# Designing a minibinder for an AraC-type arabinose-binding domain

The target is an AraC-type arabinose-binding/dimerisation domain-containing protein from Pseudomonadota.

Target sequence: MLINAFVPRDFRRDTRKMTPHAHDDFDQASLALQGNFIHHLRYPWATDMSKWRVDGHHAVSSPSLIVIPAQSVHTTQDVGEGWVQLVDIFSPPRPDFVEKPGWVCNEADYPA

Starting binder: GYGISFRAKDKASARKLLEALRELAEDLGENFKKDVESLAKAIEEGELPVIPVAANISVEKLLKVFEKHGYHVIEPPR

Predicted starting complex, target first:
């Protein structure tokens, strides 16, 4: 499992410039430490239509943790006022972070 | 290999996470325990820590521990 903290912000993301994305090979957990968020999820149109889902829009406060399944498109909107702090958790760990020197502070304990 | 990466920019936010990580450490190896305690010392000393986080842990265990520590857990359908 890989944990990555975002820089805390006292301003809101520009809703015209969101970054929806999906991960093929791992689940993500999004941990809210401070602030209020809406987690937006869009599910893929799998070949089995019984797995089709409507979009998710999960309003959360802090502290909270949401699981984002692999292959879902997601983006997180910060809402309300005040400081926000979010932490992403990846399972299994992202190799592209572990392989970059200085990106994982305990890399010597967990070689790629 | 599994690992945890944490880039701390806010000691108060890192402290809030630290409480849950200490409980996770009870079921993880001594290296993870040492990493969590090093983070705790850095926070108490007023440093901007590079947060050492490493776990070979299931998502299920993660959810249970964080829920026990008062986190609201949301698990959308797959």
């Amino acid at each position: 499992m890989l944990i990555n903290a975002f820089v805390p912000r006292d301003f809101r993301r520009d809703t015209r410039k969101m970054t929806p994305h999906a991960h093929d090979d791992f689940d993500q957990a999004s941990l809210a430490l401070q602030g209020n968020f809406i987690h937006h999820l869009r599910y893929p149109w799998a070949t089995d239509m019984s797995k089709w889902r409507v979009d998710g829009h999960h309003a959360v406060s802090s502290p909270s943790l949401i699981v984002i399944p692999a292959q879902s498109v997601h983006t997180t909107q910060d809402v309300g006022e005040g400081w926000v702090q979010l932490v992403d958790i990846f399972s299994p760990p992202r190799p592209d972070f572990v392989e970059k020197p200085g990106w994982v502070c305990n890399e010597a304990d967990y070689p790629a | 290999g599994y690992g945890i990466s944490f880039r701390a920019k806010d000691k108060a936010s890192a402290r809030k996470l630290l409480e849950a990580l200490r409980e996770l450490a009870e079921d993880l190896g001594e290296n993870f325990k040492k990493d969590v305690e090093s983070l705790a010392k850095a926070i108490e000393e007023g440093e901007l820590p590079v947060i050492p986080v490493a776990a070979n842990i299931s998502v299920e265990k993660l959810l249970k521990v964080f829920e026990k520590h008062g986190y609201h857990v949301i698990e959308p359908p797959r």

All structures and outcomes here come from computational predictions of the binding interface, not from measurements.

## 1. What does S5Q/S38E do to the starting design?

The binder's S5, in its first strand, rests against target L2 and makes backbone hydrogen bonds with I3 and N4. S38, in the second helix, has no consistent partner.

Predicted affinity hardly moves, so the starting design stays. Q5 only grazes target V7, and E38 finds no partner either. A new backbone bond from binder V53 to target I3 may offset the lost pairing.

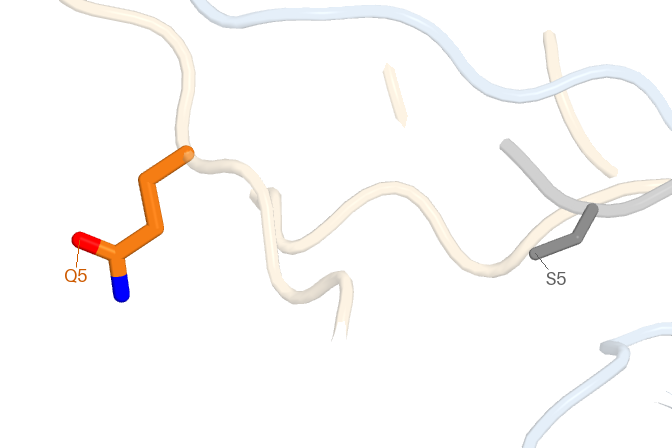
S5Q, with the old binder overlaid on the new pose, the old side chain gray and the new one orange; target residues, blue in these close-ups, are too distant to appear. Dashes in these pictures mark polar contacts in a single prediction; some don't hold up in repeat predictions, and the text doesn't count them.

## 2. How does Y71F/H72N fare?

Binder Y71 sits in a loop against target L31, L33, P63 and S64. H72, in the third strand, touches S64 and pairs its backbone with P63 and L65.

This mutant is a better predicted binder and becomes the best design so far. Both positions keep their partners, but the pose shifts: binder K9 reaches target W83, and binder S13 hydrogen-bonds to the backbone of L33. Dropping tyrosine's hydroxyl may suit this largely nonpolar patch, though neither substitution can be credited alone.

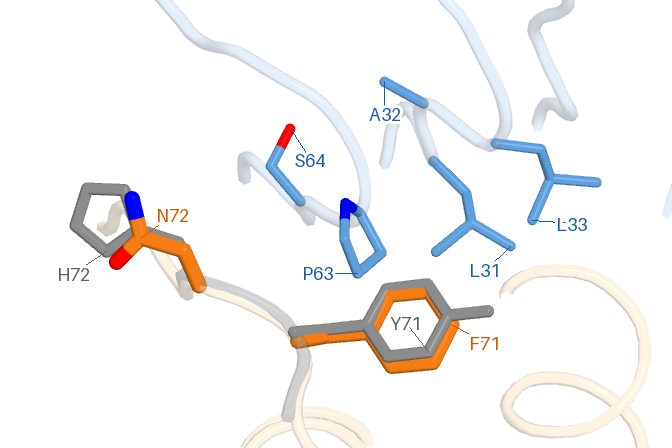
Y71F/H72N beside target L31, L33, P63 and S64.

## 3. What comes of K34R/P52H/F66L/V73F?

Binder K34 has no regular contact. P52, in the second strand, touches target L2; F66, in the third helix, lies against L31 and L65; and V73 brushes L65.

Predicted affinity falls sharply, and the mutant is dropped. It cannot be placed reliably on the target, so there are no new contacts to read. Shrinking F66 or crowding in a ring at 73 could disturb the hydrophobic packing, but the cause is unresolved.

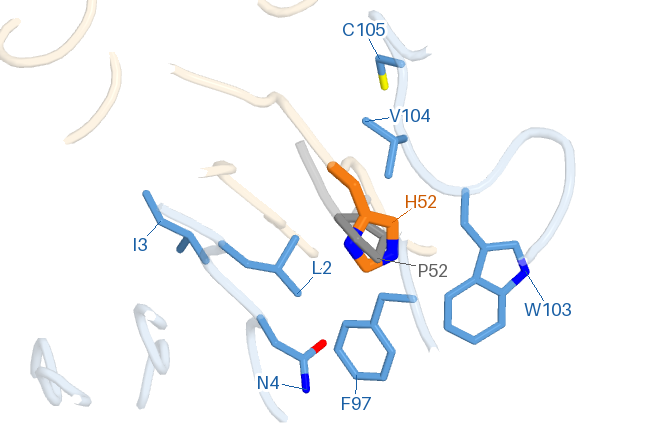
P52H near target L2, I3, F97 and W103.

## 4. Does D35T make a difference?

D35, in the binder's second helix, lies close to another negative charge, the target's D109.

The mutant ranks about level with the best design so far and is not kept. T35 removes the like-charge pairing but only skims target C105 and N106. The repulsion was perhaps mild to begin with.

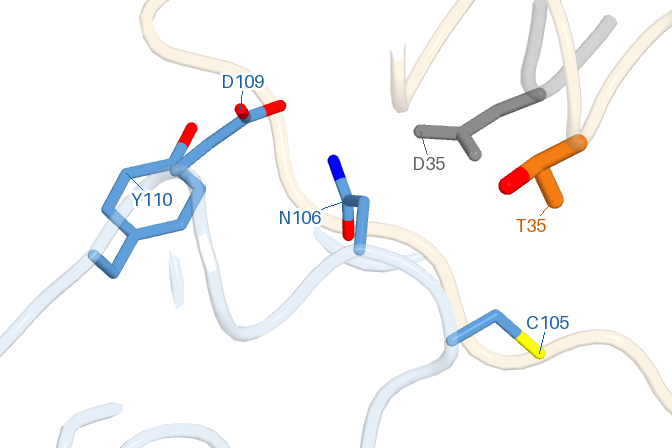
D35T with target C105, N106, D109 and Y110.

## 5. Where does K9E/K34E/E75Y/R78D rank?

Binder K9 touches target Q34 and W83, while K34 and E75 have no lasting partners. The terminal R78 forms a salt bridge with target D27, bonds to R53 through its backbone and rests on P69.

It ranks far worse and is set aside. E9 and E34 find no partners, and Y75 and D78 only graze target V67 and R53, respectively. Binder P76 leaves target L41 and H58, and P77 loses its bond to Y43. A loosened tail plausibly contributes, although three charge reversals arrive together.

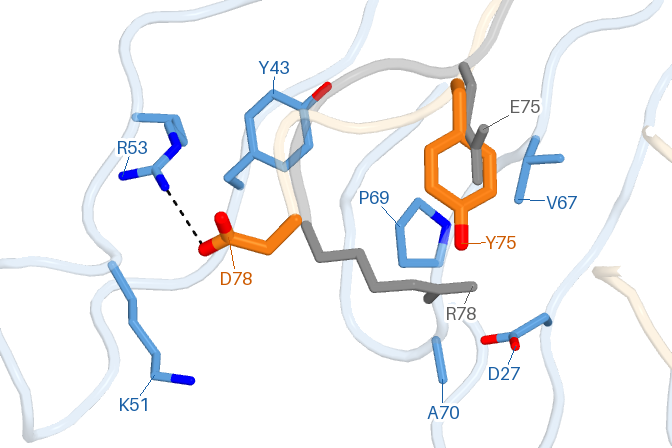
R78D and E75Y near target D27, R53, V67 and P69.

## 6. What happens with N72G?

Binder N72 touches target S64 and hydrogen-bonds through its backbone to P63 and L65.

Predicted affinity is essentially unchanged, and asparagine stays. Glycine gives up the S64 contact but keeps the backbone bonds, suggesting that strand pairing matters more here than the side chain.

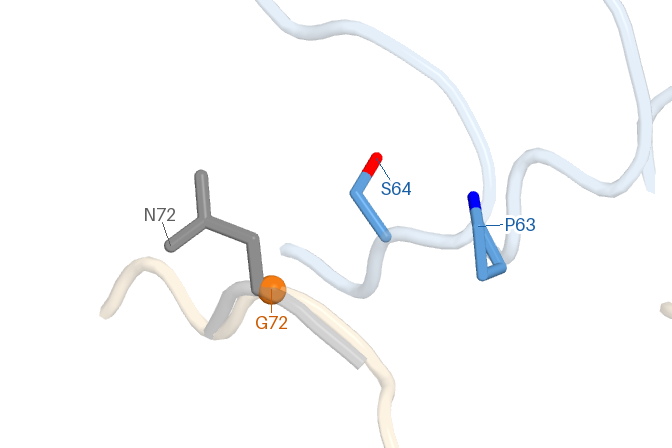
N72G next to target P63 and S64.

## 7. What about D10L/V50P?

Both binder residues lie in loops and make only light contact, D10 with target L33 and Q34, and V50 with N4, A5 and C105.

The pair scores about the same as the best design so far and is not adopted. L10 settles against target L33 and Q85, while P50 just reaches A5. Binder F6 gains contact with target W83 as K9 loses it, so the changes may simply trade one contact for another.

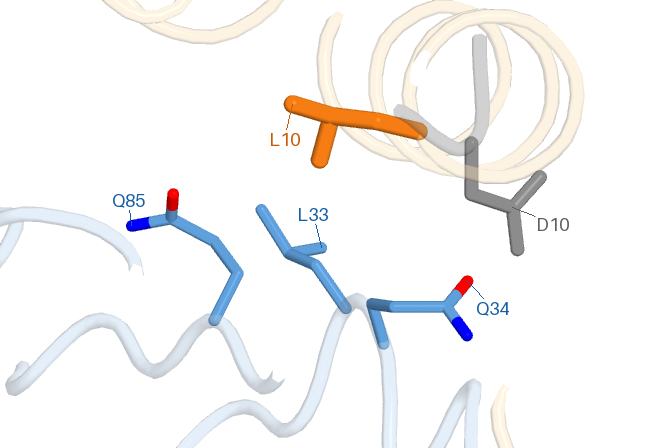
D10L by target L33, Q34 and Q85.

## 8. Does Y2F matter?

Y2, near the binder's N-terminus, brushes target G102 and C105.

The substitution is expected to leave affinity much as it is, and tyrosine stays. F2 has no persistent contact. In this pose the ring seems too peripheral for its hydroxyl to count.

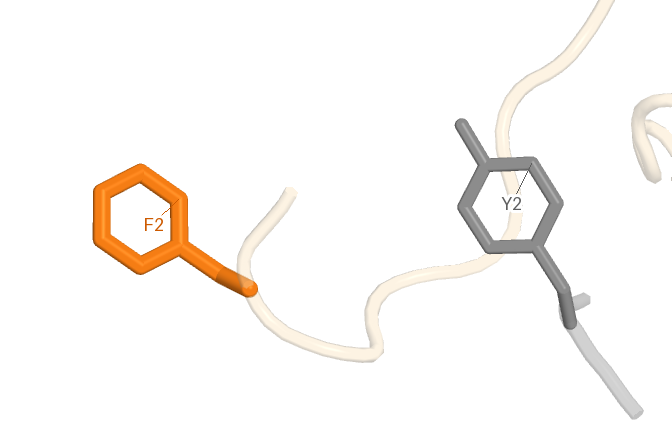
Y2F, with the old binder overlaid on the new pose and no target residue near enough to draw.

## 9. How does I4S/N56M/V73I/I74Q turn out?

Binder I4 has no stable partner, N56 grazes target M1, and V73 grazes L65. I74 is more involved, nestling against target V60 and I66 while its backbone pairs with L65 and V67.

The mutant is a much poorer predicted binder, with no trustworthy placement on the target, and is discarded. Putting polar glutamine on a hydrophobic patch makes I74Q a reasonable suspect, but the other substitutions could also disturb the binder's fold.

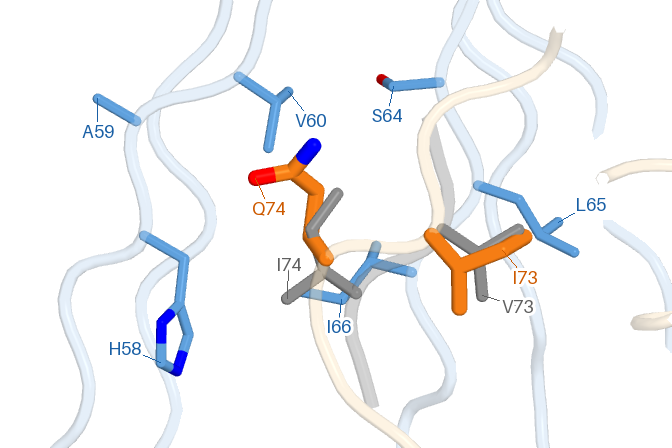
I74Q and V73I near target V60, L65 and I66.

## 10. What does R78E do on its own?

Binder R78 pairs its positive charge with target D27, and also contacts R53 and P69.

This substitution is expected to reduce affinity greatly, so arginine stays. No dependable pose emerges. Glutamate cannot keep the salt bridge and may be repelled by D27, which suggests that this design leans heavily on its tail.

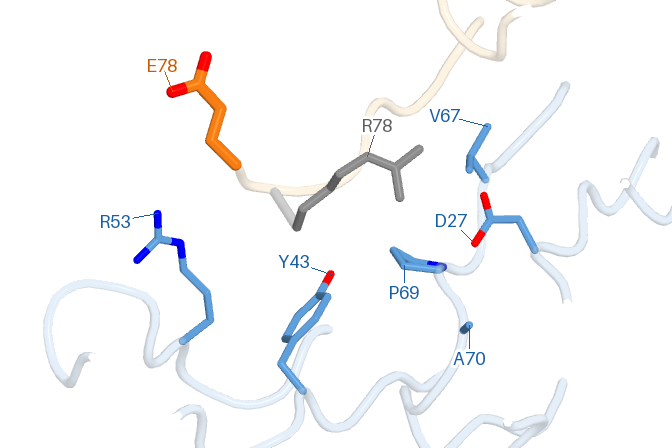
R78E among target D27, Y43, R53 and P69.

## 11. What is the effect of Y2F/F6L/K9M/R78P?

Binder Y2 skims target G102 and C105, F6 touches P8 and Q85, and K9 touches Q34 and W83. R78 holds the salt bridge to D27.

The mutant scores far below the best design so far and is left behind. F2 reaches target F97 and W103, and M9 contacts L33 and Q34, but L6 keeps only a faint touch on Q85. P78 retains the backbone bond to R53 without the salt bridge, and binder P77 loses target Y43. The losses at the tail and position 6 probably outweigh the gains.

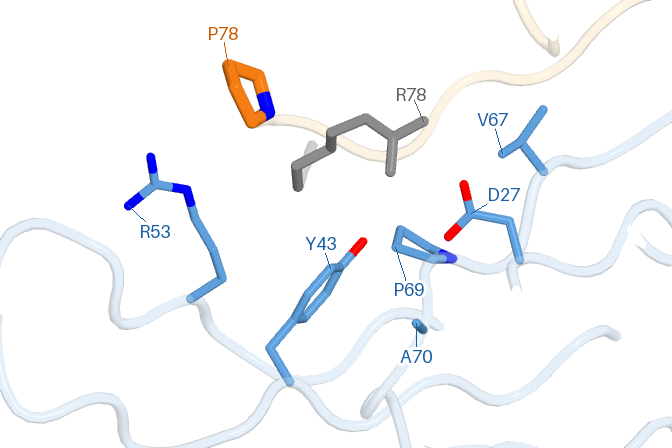
R78P near target D27, Y43, R53 and P69.

## 12. What follows from I51Y/P52K/V53L/L63A?

In the binder's second strand, I51 lightly touches target I3 and C105, P52 rests on L2, and V53 skims M1, L2, I3, N106 and Y110. L63, in the third helix, touches V67.

Predicted affinity rises, making this the best design so far. Y51 pairs its backbone with target I3 and lies against C105 and N106. K52 touches L2 and Y110 and bonds to N106 through its backbone, while L53 pairs with M1. A63 makes only slight contact.

Proline lacks a backbone NH and often interrupts strands, so replacing it may help this segment pair. The credit, however, belongs to the group.

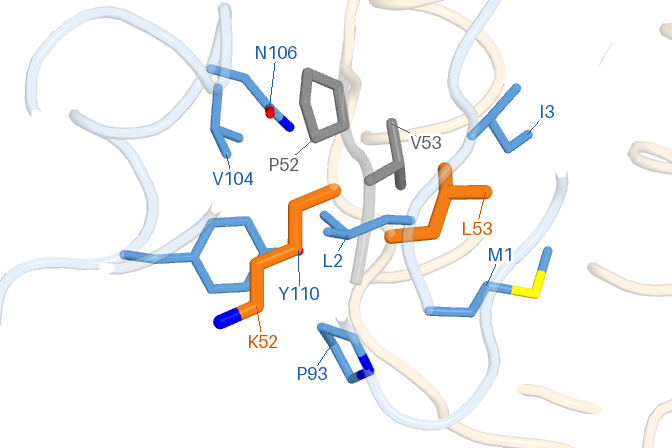
P52K and V53L with target M1, L2, I3, N106 and Y110.

## 13. Does K9F change anything?

In the current design, the binder's loop residue K9 only brushes target Q34.

The ranking stays about where it was, and lysine remains. F9 makes glancing contact with target Q34 and Q85, apparently finding no pocket in which to bury its ring.

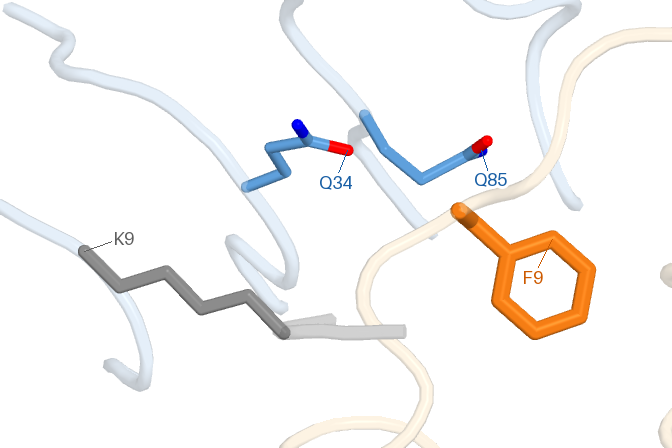
K9F near target Q34 and Q85, with the old binder overlaid on the new pose.

## 14. How does S13T/P49E/P76Y/R78T compare?

Binder S13 hydrogen-bonds to the backbone of target L33, and P49 skims I3, N4, A5 and C105. In the tail, P76 sits against L41, H58 and I66, and R78 bonds with D27 and R53.

This mutant ranks worse and is not carried forward. T13 touches target L33 without the hydrogen bond, and E49 just reaches I3. Y76 moves over to Y43, T78 has no steady partner, and binder P77 loses its Y43 bond. Tyrosine may fit the proline's site poorly, adding to the cost of the missing salt bridge.

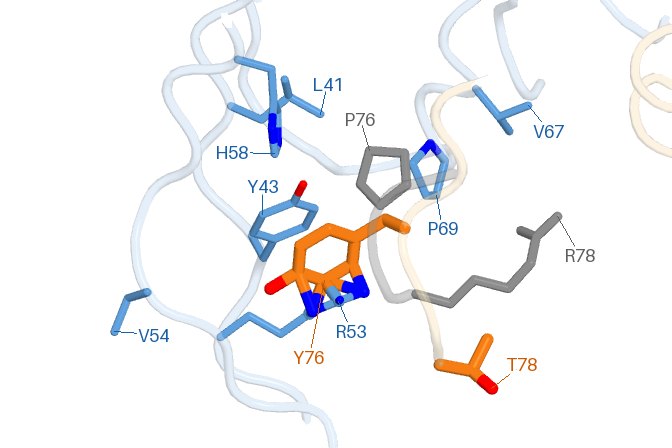
P76Y and R78T near target L41, Y43, R53 and H58.

## 15. Where does Y51I/V59S/P76L/R78D land?

Binder Y51 contacts target I3, C105 and N106, and V59, in the third helix, touches D27, Q28 and V67. P76 occupies the L41/H58/I66 patch, with R78 bridging to D27.

Predicted affinity holds roughly steady, so the best design so far stands. I51 makes only faint contacts, but S59 hydrogen-bonds to target D27 and S91. L76 keeps the proline's partners and adds backbone pairing with V67, while D78 forms a salt bridge with target K51. An acid is therefore tolerated at 78 in this combination, perhaps because it finds a positive partner and the tail stays seated.

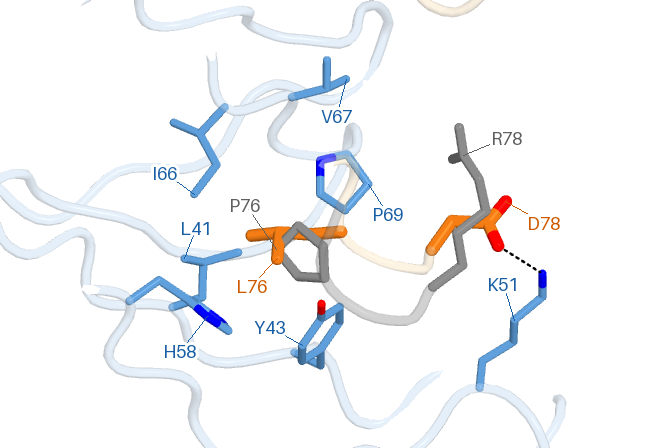
P76L and R78D with target L41, K51, H58, I66 and P69.

## 16. What does V59L bring?

The binder's V59 lies against target D27, Q28 and V67, a partly polar setting.

Leucine is expected to enhance affinity, and this mutant becomes the best design so far. L59 touches target A29 and S91 instead, and the pose shifts. Binder Y2 gains target P93 and Y110, and G3 bonds to S91, while D10 and S13 lose Q34 and L33, respectively. The longer side chain may favor a different seating of the binder, so the gain need not be local.

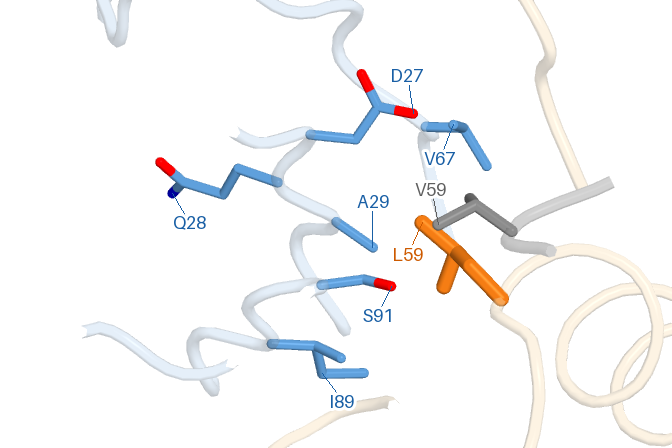
V59L among target D27, Q28, A29, V67 and S91.

## 17. What happens with F6I/L17E?

Binder F6, in the first strand, rests on target I89, and L17, in the first helix, touches V87.

The mutant scores well below the best design so far and is dropped. I6 has no consistent contact, and binder G3 and I4 both lose target S91. E17 touches target L33 and V87, placing a charge against nonpolar side chains. Either the weakened strand or the cost of burying that charge could explain the fall.

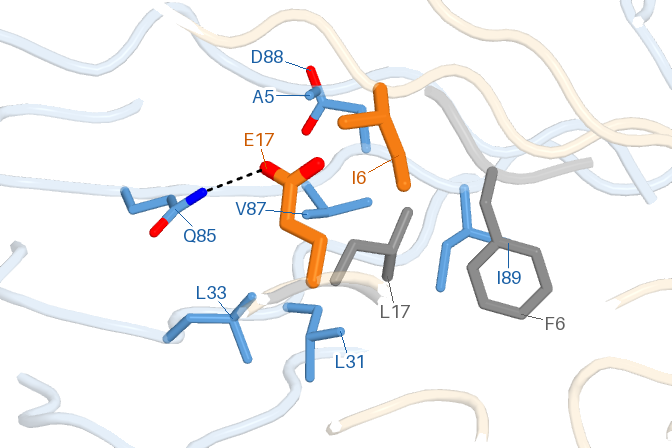
L17E and F6I near target L31, L33, V87 and I89.

## What this target wants from a binder

The best design overall is mutant 16, which carries I51Y/P52K/V53L/V59L/L63A/Y71F/H72N. It ranks far better than the start, and its interface is predicted with confidence.

Final binder: GYGISFRAKDKASARKLLEALRELAEDLGENFKKDVESLAKAIEEGELPVYKLAANISLEKLAKVFEKHGFNVIEPPR

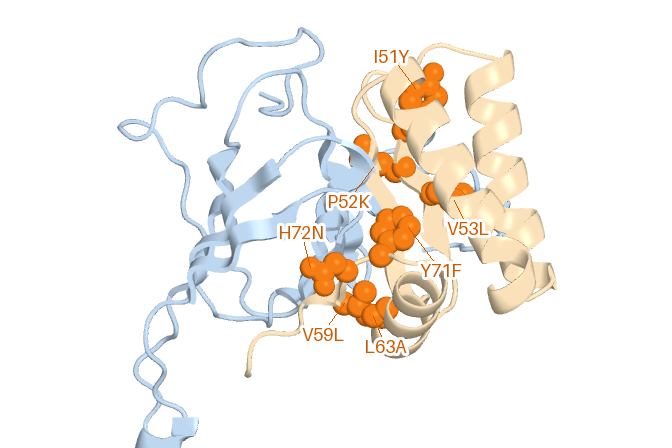
The final complex, with the target pale blue, the binder pale orange and side chains that differ from the start as orange spheres.

The predictions favor backbone pairing backed by hydrophobic side chains. Binder N72 and I74 pair with target P63, L65 and V67, and the side chain at 72 seems dispensable. Binder S5 and R7 pair with target F90 and D88, with R7 adding a salt bridge to D88. Binder K52 and A54 bond to target C105 and N106, in a strand that ranks better in its proline-free version.

Nonpolar residues cover the target's strands: binder F6 and L62 on I89, L17 on V87, L59 on A29, F66 and F71 on L31, and I74 on V60 and I66. Leucine at 59 is the only substitution that raises predicted affinity when tried alone. Mutants that shrink F6 or F66, or make 17 or 74 polar, rank far worse, though always alongside other changes.

At the tail, the predictions favor proline, or possibly leucine, at 76 against target L41, H58 and I66, and arginine at 78 facing D27. Aspartate is tolerated in the one combination where it reaches target K51. The thing to avoid is leaving 78 without a charge partner, since every mutant that does so ranks worse.